The surface this nanobody covers is made of a helix, the loop that follows it and the neighbouring strands of a rhodanese domain-containing protein from Dothideomycetes. The structures and binding effects described here are all computed predictions, and experiments might show otherwise.

The target sequence: MPQLSSRSTLPQSRCPSAQTTSPASITREALLRVLKYEDAPAKTHLLIDVRRTDHEGGTIHSSLNLPAQTFYHSRSTLARLCSAAKVAVVVFYCGSSRGRGPRCACWFADYLADHDIDGTQSVVLEGGVKGWVRAGREYIEFMEGFEGGKWEEQEEGGVVKGN

The starting nanobody: QVQLVESGGGSVQAGGSLRLSCVASGDTLSLMNMGWFRQAPGKEREGVAALNLILGTTYYADSVKGRFTVSLDNAKNTVYLQMNSLKPEDTALYYCAATNKLNGMILRVDEVNYWGQGTQVTVSA

Computed backbone of the complex, before any changes:
Amino acid sequence: MPQLSSRSTLPQSRCPSAQTTSPASITREALLRVLKYEDAPAKTHLLIDVRRTDHEGGTIHSSLNLPAQTFYHSRSTLARLCSAAKVAVVVFYCGSSRGRGPRCACWFADYLADHDIDGTQSVVLEGGVKGWVRAGREYIEFMEGFEGGKWEEQEEGGVVKGN
Amino acid sequence: QVQLVESGGGSVQAGGSLRLSCVASGDTLSLMNMGWFRQAPGKEREGVAALNLILGTTYYADSVKGRFTVSLDNAKNTVYLQMNSLKPEDTALYYCAATNKLNGMILRVDEVNYWGQGTQVTVSA
């Protein structure tokens, strides 16, 4: 049983060093194509919203909310479920995908590599959910619980939120 | 419906190069993976190289790693197979293949939804 470092048992501001220096990414256009056209009964994509549990303004279709603060310790369970369900890609996102999203994607990618798990790829959604909403109606139609007012409040503040 | 049309096959001496092309038409947005299989006489069809159209990931059979490169021209819906350092053992009928399955990163014959007609590659000693 590999020994966990003391830093891996706490919420961390940095990922442990590994082969992956930045996560692979997926564009919103590519993800939209998957959401529109992958055969629904054999869905092999999974989205992970790493924002806090309030899901401000809605989530992208087919998301699980696994907050970044506690995600690190869920890596093994997620990998086991993805292997059993033959998930091809796990897409992490937060508000802007500049902080917690990439960090969680790196953590999961490292786990997959360290355990020789093929067939599942860990990526981050470029631009996060804020970029998704800003891309317009076509993208918003693939959201659950969309609340336009929440996004208007964030834009009036002039600061990217959702980390 | 998707149609796949290969081109670029031919004869070449060992050590030579060829580039195969596969043009996809029809409902191409539904395609998640494209790739190449080959079948030598008396042998089963085997996967050669594959490209995930969504993630950009490539996969290669061990026998061709370092010699073959798969690539995409997204604007032309065309997948290429650049074959360098060809050996007589590479002689086969090469098929373009495509699948609607996102998790088809290693194309298996039973996962393929669409096949091309095949293009012959002959490598002489």

Residues are numbered sequentially along each chain, without an antibody numbering scheme, and every mutation is in the binder. In the starting CDR1, the backbones of Thr28, Leu29 and Leu31 hydrogen-bond to target Arg33. Leu29 also lies against target Arg33 and Tyr37, while Met32 covers target Val34, Tyr37 and Glu38. In CDR2, Ile54 rests on target Arg33 and Val34, Leu55 meets target Val89 and Gln121, and Thr57 hydrogen-bonds to that glutamine. CDR3 contributes Leu102 and Asn103.

The first mutant, serine 30 to aspartate, leucine 102 to phenylalanine and asparagine 103 to glutamate, shows a large loss in predicted affinity. Ser30 only grazes target Tyr37, but Leu102 fits among target Val34, Glu38 and Ala88, and Asn103 hydrogen-bonds to the backbone of target Lys86. The mutant cannot be placed reliably. A rigid ring may fit the leucine's space poorly, and the new acids may be unwelcome near target Glu38.

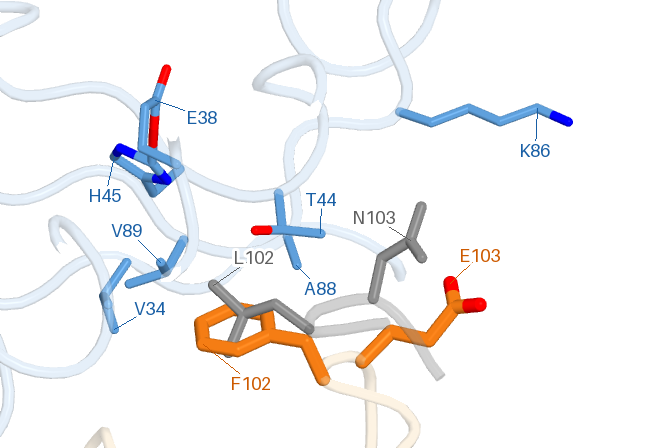
Leucine 102 to phenylalanine and asparagine 103 to glutamate, with old side chains gray, new ones orange, and target residues including Val34, Glu38 and Ala88 blue. Each close-up shows one of several predicted models, with close polar atoms joined by dashes; the text counts only contacts that most of the models share.

With leucine 29 to arginine, isoleucine 54 to leucine and threonine 57 to serine, modelled recognition is far poorer than in the starting design. No dependable complex emerges. Leu29 and Ile54 both lean on target Arg33, so the new arginine could bring like charges together, while serine may hold the bond to target Gln121 less steadily.

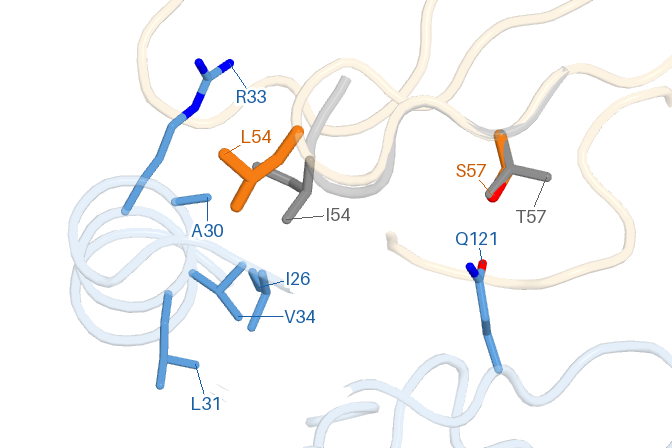
Isoleucine 54 to leucine and threonine 57 to serine, overlaid on the earlier pose beside target Arg33, Val34 and Gln121.

Changing isoleucine 54 to leucine, asparagine 103 to glutamate and methionine 105 to tyrosine is likely a major setback. Met105 merely brushes target Gly119, whereas Ile54 sits on the target helix and Asn103 against target Thr44 and Ala88. The new contacts are uncertain, but glutamate lacks the amide that lets asparagine donate a hydrogen bond to the target backbone.

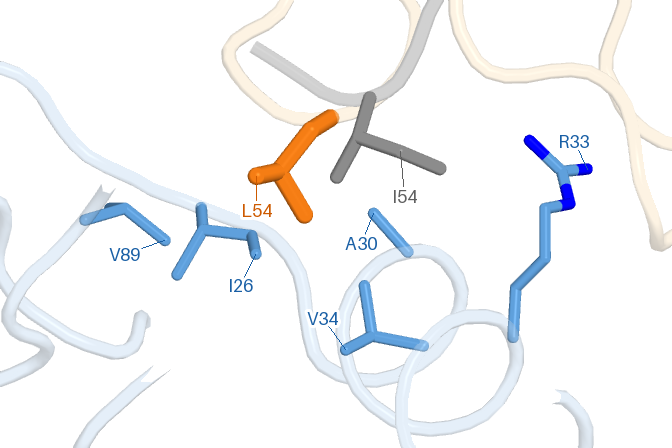
Isoleucine 54 to leucine, with target Ala30, Arg33 and Val34.

Modelled against the target, leucine 29 to isoleucine, leucine 55 to tyrosine and methionine 105 to valine give a steep drop in affinity. The binder has no convincing placement. Tyrosine may be too large for Leu55's spot on target Val89 and Gln121, although reshaping residue 29 beside target Tyr37 could also matter.

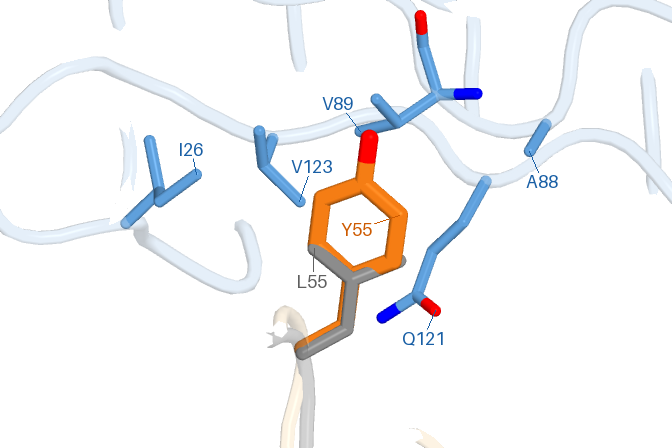
Leucine 55 to tyrosine, overlaid on the earlier pose near target Ile26, Val89 and Gln121.

In the mutant with lysine 101 to leucine, asparagine 103 to isoleucine and glutamate 111 to aspartate, predicted recognition about equals that of the starting design. Leu101 reaches target Ala40 and Thr44, where lysine had no lasting contact, and Leu55 picks up target Ile26. However, Ile103 gives up the bond to target Lys86 and only skims Ala88, and Leu29 stops packing against target Arg33. Residue 111 stays out of contact. Gains and losses appear to cancel, and the starting design is kept.

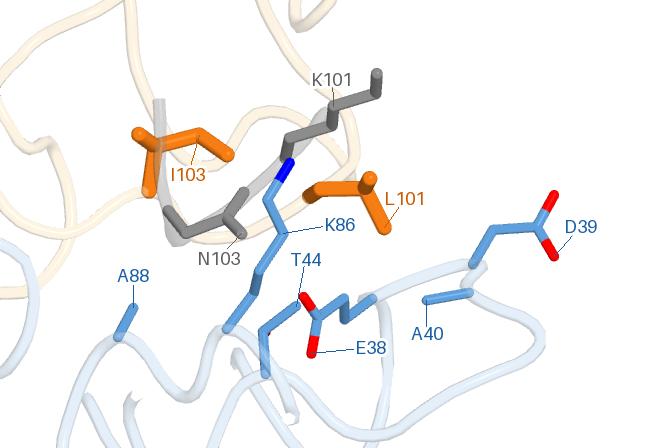
Lysine 101 to leucine and asparagine 103 to isoleucine, with target Ala40, Thr44, Lys86 and Ala88.

Combining leucine 31 to tyrosine, isoleucine 54 to leucine and asparagine 103 to leucine is expected to be a large step backward. Leu31 holds target Arg33 through its backbone, which tyrosine could also do unless its bulk shifts the loop. Leucine at 103 cannot make a side-chain hydrogen bond, but the previous mutant gave up that bond at no net cost. Without a trustworthy structure, the cause remains open.

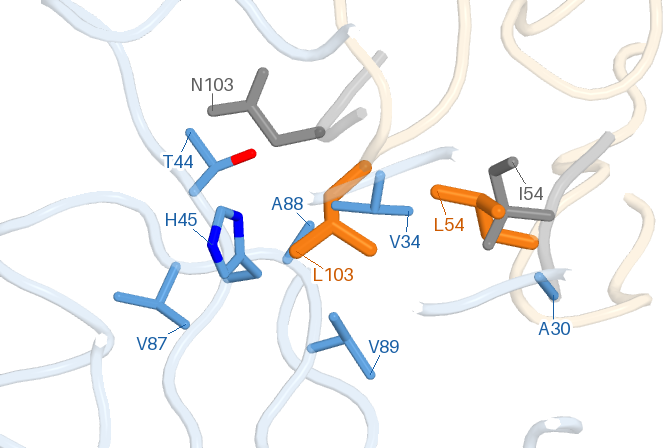
Asparagine 103 to leucine and isoleucine 54 to leucine, superimposed on the earlier pose with target Val34, Thr44 and Ala88.

The mutant carrying threonine 28 to asparagine, serine 30 to arginine and leucine 102 to phenylalanine loses much of its computed affinity. Its position on the target is unresolved. The CDR1 mutations alter the segment that holds target Arg33 and add positive charge nearby, while phenylalanine may again crowd the space between target Val34 and Ala88.

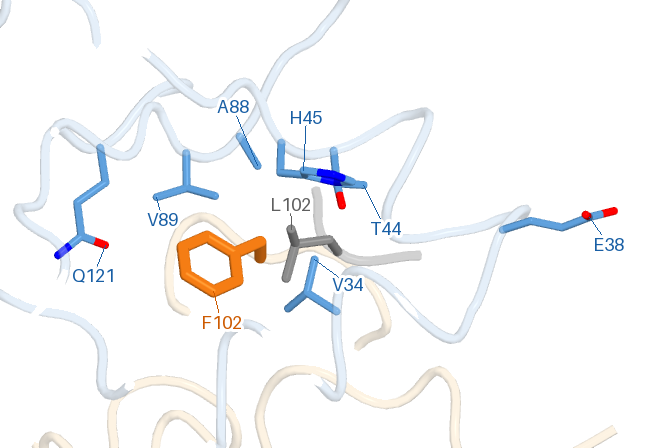
Leucine 102 to phenylalanine, among target Val34, Glu38, Ala88 and Val89.

With leucine 29 to proline, methionine 32 to leucine and isoleucine 54 to leucine, recognition is predicted to be far weaker than in the best design so far. All three original residues lie on the target helix, and no clear arrangement replaces theirs. Proline could distort the backbone that binds target Arg33, and branched leucine may not follow methionine's flexible path across target Val34, Tyr37 and Glu38.

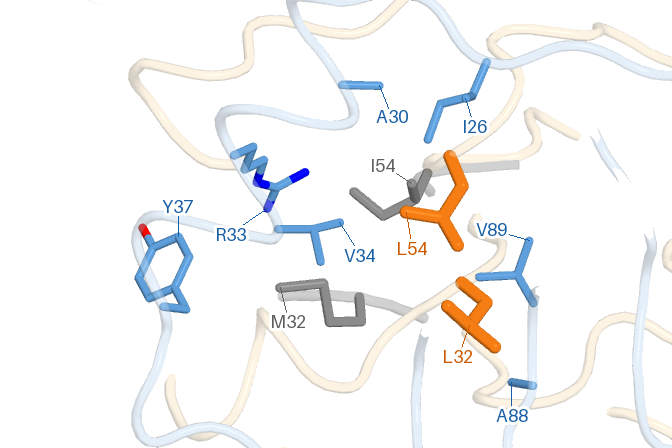
Isoleucine 54 to leucine and methionine 32 to leucine, beside target Arg33, Val34 and Tyr37.

Mutating leucine 29 to histidine, methionine 32 to aspartate and isoleucine 54 to methionine is likely a severe setback. The same helix contacts are at stake, and the mutant's placement is again doubtful. Aspartate is a plausible culprit, since it puts a short, charged group where methionine covered target Val34, close to the like charge of target Glu38.

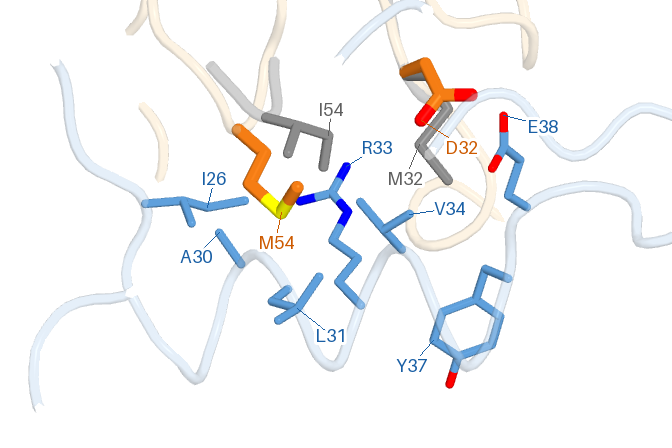
Methionine 32 to aspartate and isoleucine 54 to methionine, overlaid on the earlier pose with target Val34, Tyr37 and Glu38.

For serine 30 to valine, leucine 55 to threonine and leucine 102 to tryptophan, the prediction is a large loss in affinity. The two leucines cover the adjacent target residues Val89 and Ala88. Threonine may be too short and polar for one site, and tryptophan too bulky for the other, though there is no reliable complex to confirm either idea.

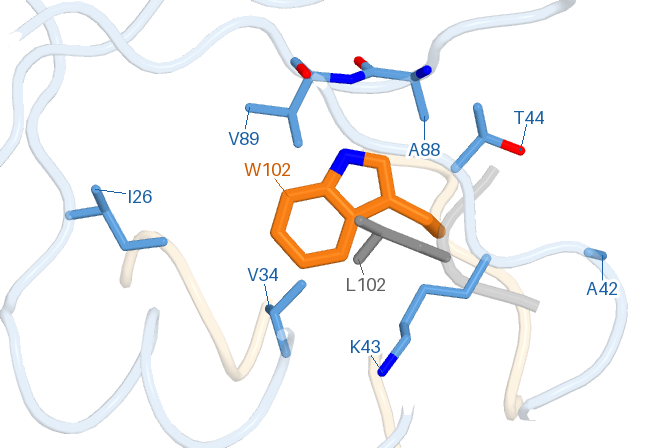
Leucine 102 to tryptophan, with target Val34, Thr44, Ala88 and Val89.

After leucine 31 to threonine, isoleucine 54 to phenylalanine and leucine 55 to proline, modelled recognition falls far below that of the best design so far. Ile54 and Leu55 normally bridge the target helix and strands, from Val34 to Val89. A large ring next to a backbone-restricting proline could deform that bridge, but the mutant's geometry is uncertain.

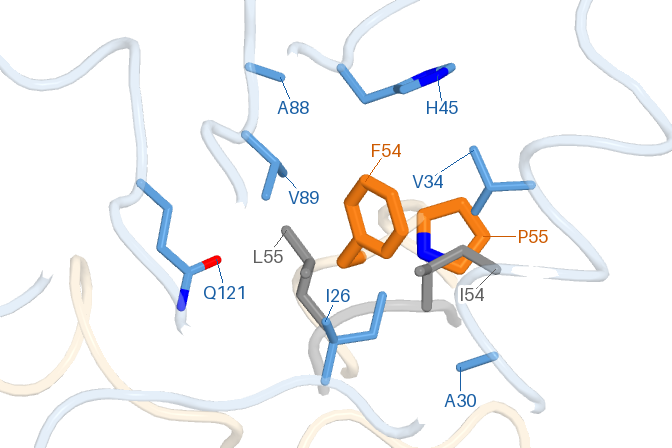
Isoleucine 54 to phenylalanine and leucine 55 to proline, near target Val34, Val89 and Gln121.

Pairing leucine 29 to glutamate with glycine 104 to alanine is likely an improvement. Glu29 no longer packs against target Arg33 but keeps the backbone bond to it, and it adds a hydrogen bond to target Tyr37 while still lying against that residue. A carboxylate is a good partner for a tyrosine hydroxyl. Residue 104 has no stable contact before or after, though alanine might stiffen CDR3. Either mutation could be responsible, and both are carried forward.

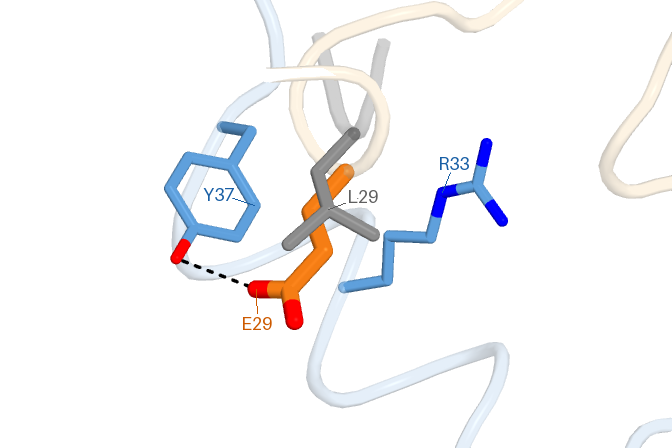
Leucine 29 to glutamate, beside target Arg33 and Tyr37.

On this background, glutamate 29 to leucine, asparagine 103 to isoleucine and methionine 105 to arginine bring a gain in predicted affinity. The restored Leu29 trades the hydrogen bond to target Tyr37 for renewed packing against target Arg33. Ile103 loses the bond to target Lys86 and just grazes Ala88, and residue 105 has no steady contact in either form.

Elsewhere, Ser30 slips off target Tyr37, but Ile54 reaches target Ala30 and the Leu102 backbone gains hydrogen bonds to target Glu38 and Thr44. The benefit may therefore come indirectly, from how the loops settle. This mutant becomes the best design so far.

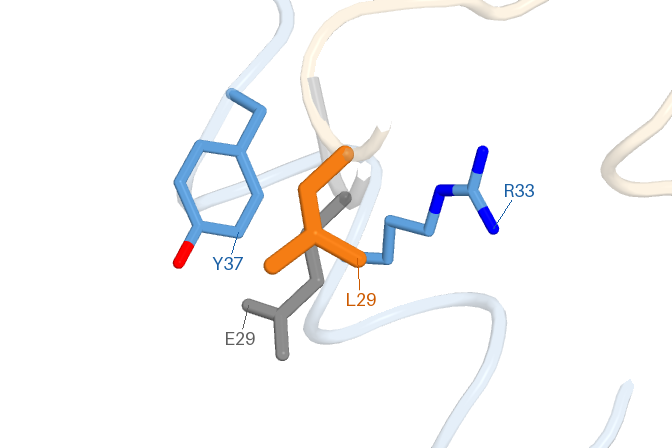
Glutamate 29 to leucine, beside target Arg33 and Tyr37.

In the mutant with leucine 31 to phenylalanine and leucine 102 to lysine, expected recognition is much poorer than in the best design so far. Leu102 now nestles against target Val34, Ala88 and Val89, a nonpolar patch where burying lysine's charge should be costly. Phenylalanine might also disturb the backbone bond to target Arg33. No credible binding geometry is found.

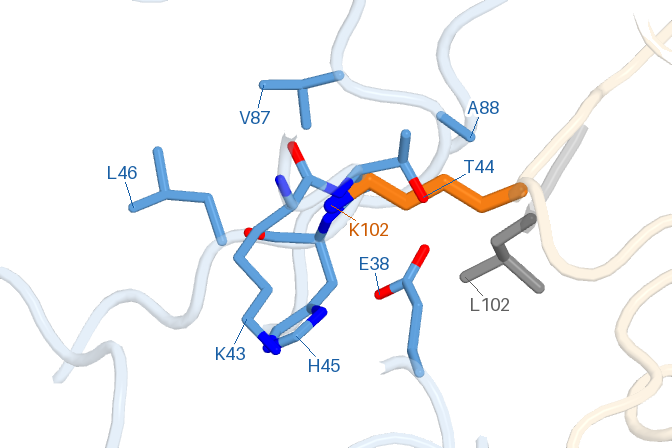
Leucine 102 to lysine, superimposed on the earlier pose near target Glu38, Thr44 and Ala88.

Changing leucine 53 to phenylalanine, threonine 57 to lysine and leucine 102 to aspartate is likely a major setback. Leu53 and Thr57 have only glancing contacts, with target Arg33 and Gln121 respectively. Although the mutant cannot be positioned with confidence, suspicion falls on Asp102, which would remove nonpolar packing and set an acid beside target Glu38.

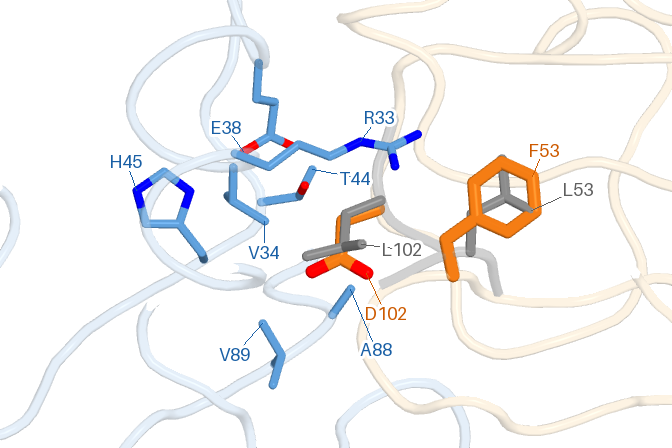
Leucine 102 to aspartate and leucine 53 to phenylalanine, overlaid on the earlier pose with target Arg33, Glu38 and Val89.

Modelled against the target, asparagine 100 to threonine, lysine 101 to arginine and valine 109 to alanine give a gain in affinity. Asn100 and Lys101 scarcely reached target Glu38. Thr100 now rests on target Asp39 and hydrogen-bonds to its backbone, including a backbone-to-backbone link, while Arg101 lies along target Ala40 and Thr44. Threonine's branched, hydroxyl-bearing side chain may help align the two loops.

Residue 109 remains out of contact, and Leu102 loses its packing against target Val34 and its bond to target Thr44. The new loop contacts seem to outweigh these losses, and all three mutations are kept.

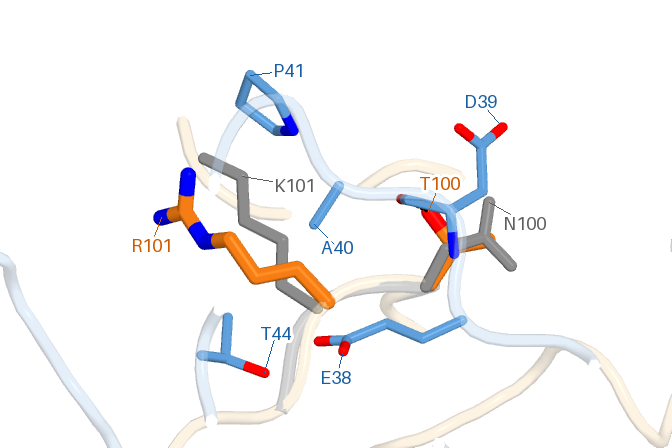
Lysine 101 to arginine and asparagine 100 to threonine, with target Glu38, Asp39, Ala40 and Thr44.

With leucine 29 to phenylalanine, threonine 100 to aspartate and leucine 102 to serine, predicted recognition is far poorer than in the best design so far. Phe29 still lies on target Arg33 and Tyr37, but Asp100 loses hold of target Asp39, perhaps through charge repulsion. Little Ser102 leaves target Ala88 and Val89 and only brushes Glu38 and Thr44. The binder shifts, its CDR1 backbone bonds to target Arg33 disappear, and Met32 comes away from target Val34. These mutations are discarded.

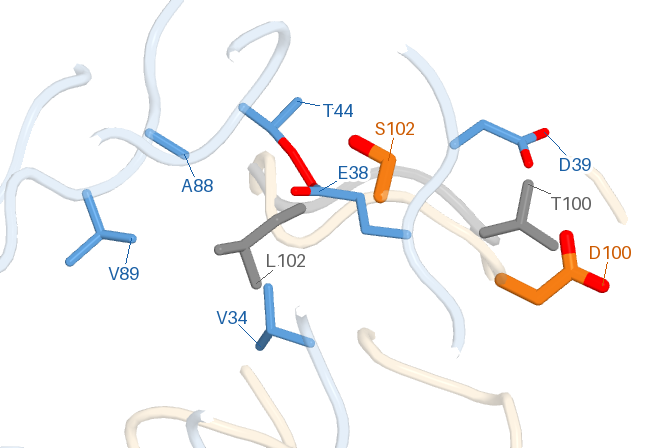
Leucine 102 to serine and threonine 100 to aspartate, with target Glu38, Asp39, Thr44 and Ala88.

The best design overall carries asparagine 100 to threonine, lysine 101 to arginine, asparagine 103 to isoleucine, glycine 104 to alanine, methionine 105 to arginine and valine 109 to alanine, all in CDR3. It is predicted to bind far better than the start. In its confidently modelled interface, Ala104 also touches target Ala88 and Arg105 meets target Gly119.

Its sequence: QVQLVESGGGSVQAGGSLRLSCVASGDTLSLMNMGWFRQAPGKEREGVAALNLILGTTYYADSVKGRFTVSLDNAKNTVYLQMNSLKPEDTALYYCAATTRLIARILRADEVNYWGQGTQVTVSA

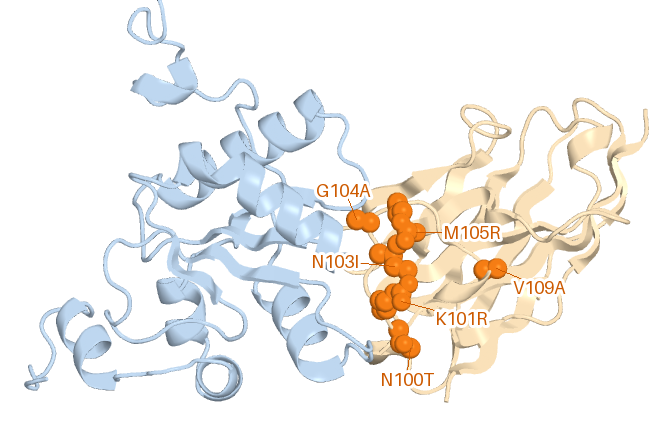
The whole final complex, with the target pale blue, the binder pale orange and side chains that differ from the start as orange spheres.

The predictions favor a binder that holds the target's helix, loop and strands together. On the helix, the backbone of binder residues 28, 29 and 31 engages target Arg33, while nonpolar Met32 and Ile54 cover the area around target Val34. Binder position 29 accommodates leucine or glutamate against target Tyr37. Near target Ala88 and Val89, the preference is for medium-sized aliphatic side chains, Leu55 and Leu102. Along the target loop, the favored combination is a small polar threonine at 100, bonding to target Asp39, and a long arginine at 101, reaching target Ala40 and Thr44.

The predictions disfavor mutants with aromatic, charged or very small residues at binder position 102, acids at 32 or 100 near the target's Glu38 and Asp39, or replacements for Ile54 and Leu55. Because every mutation came with others, these cautions apply most firmly to the combinations tried.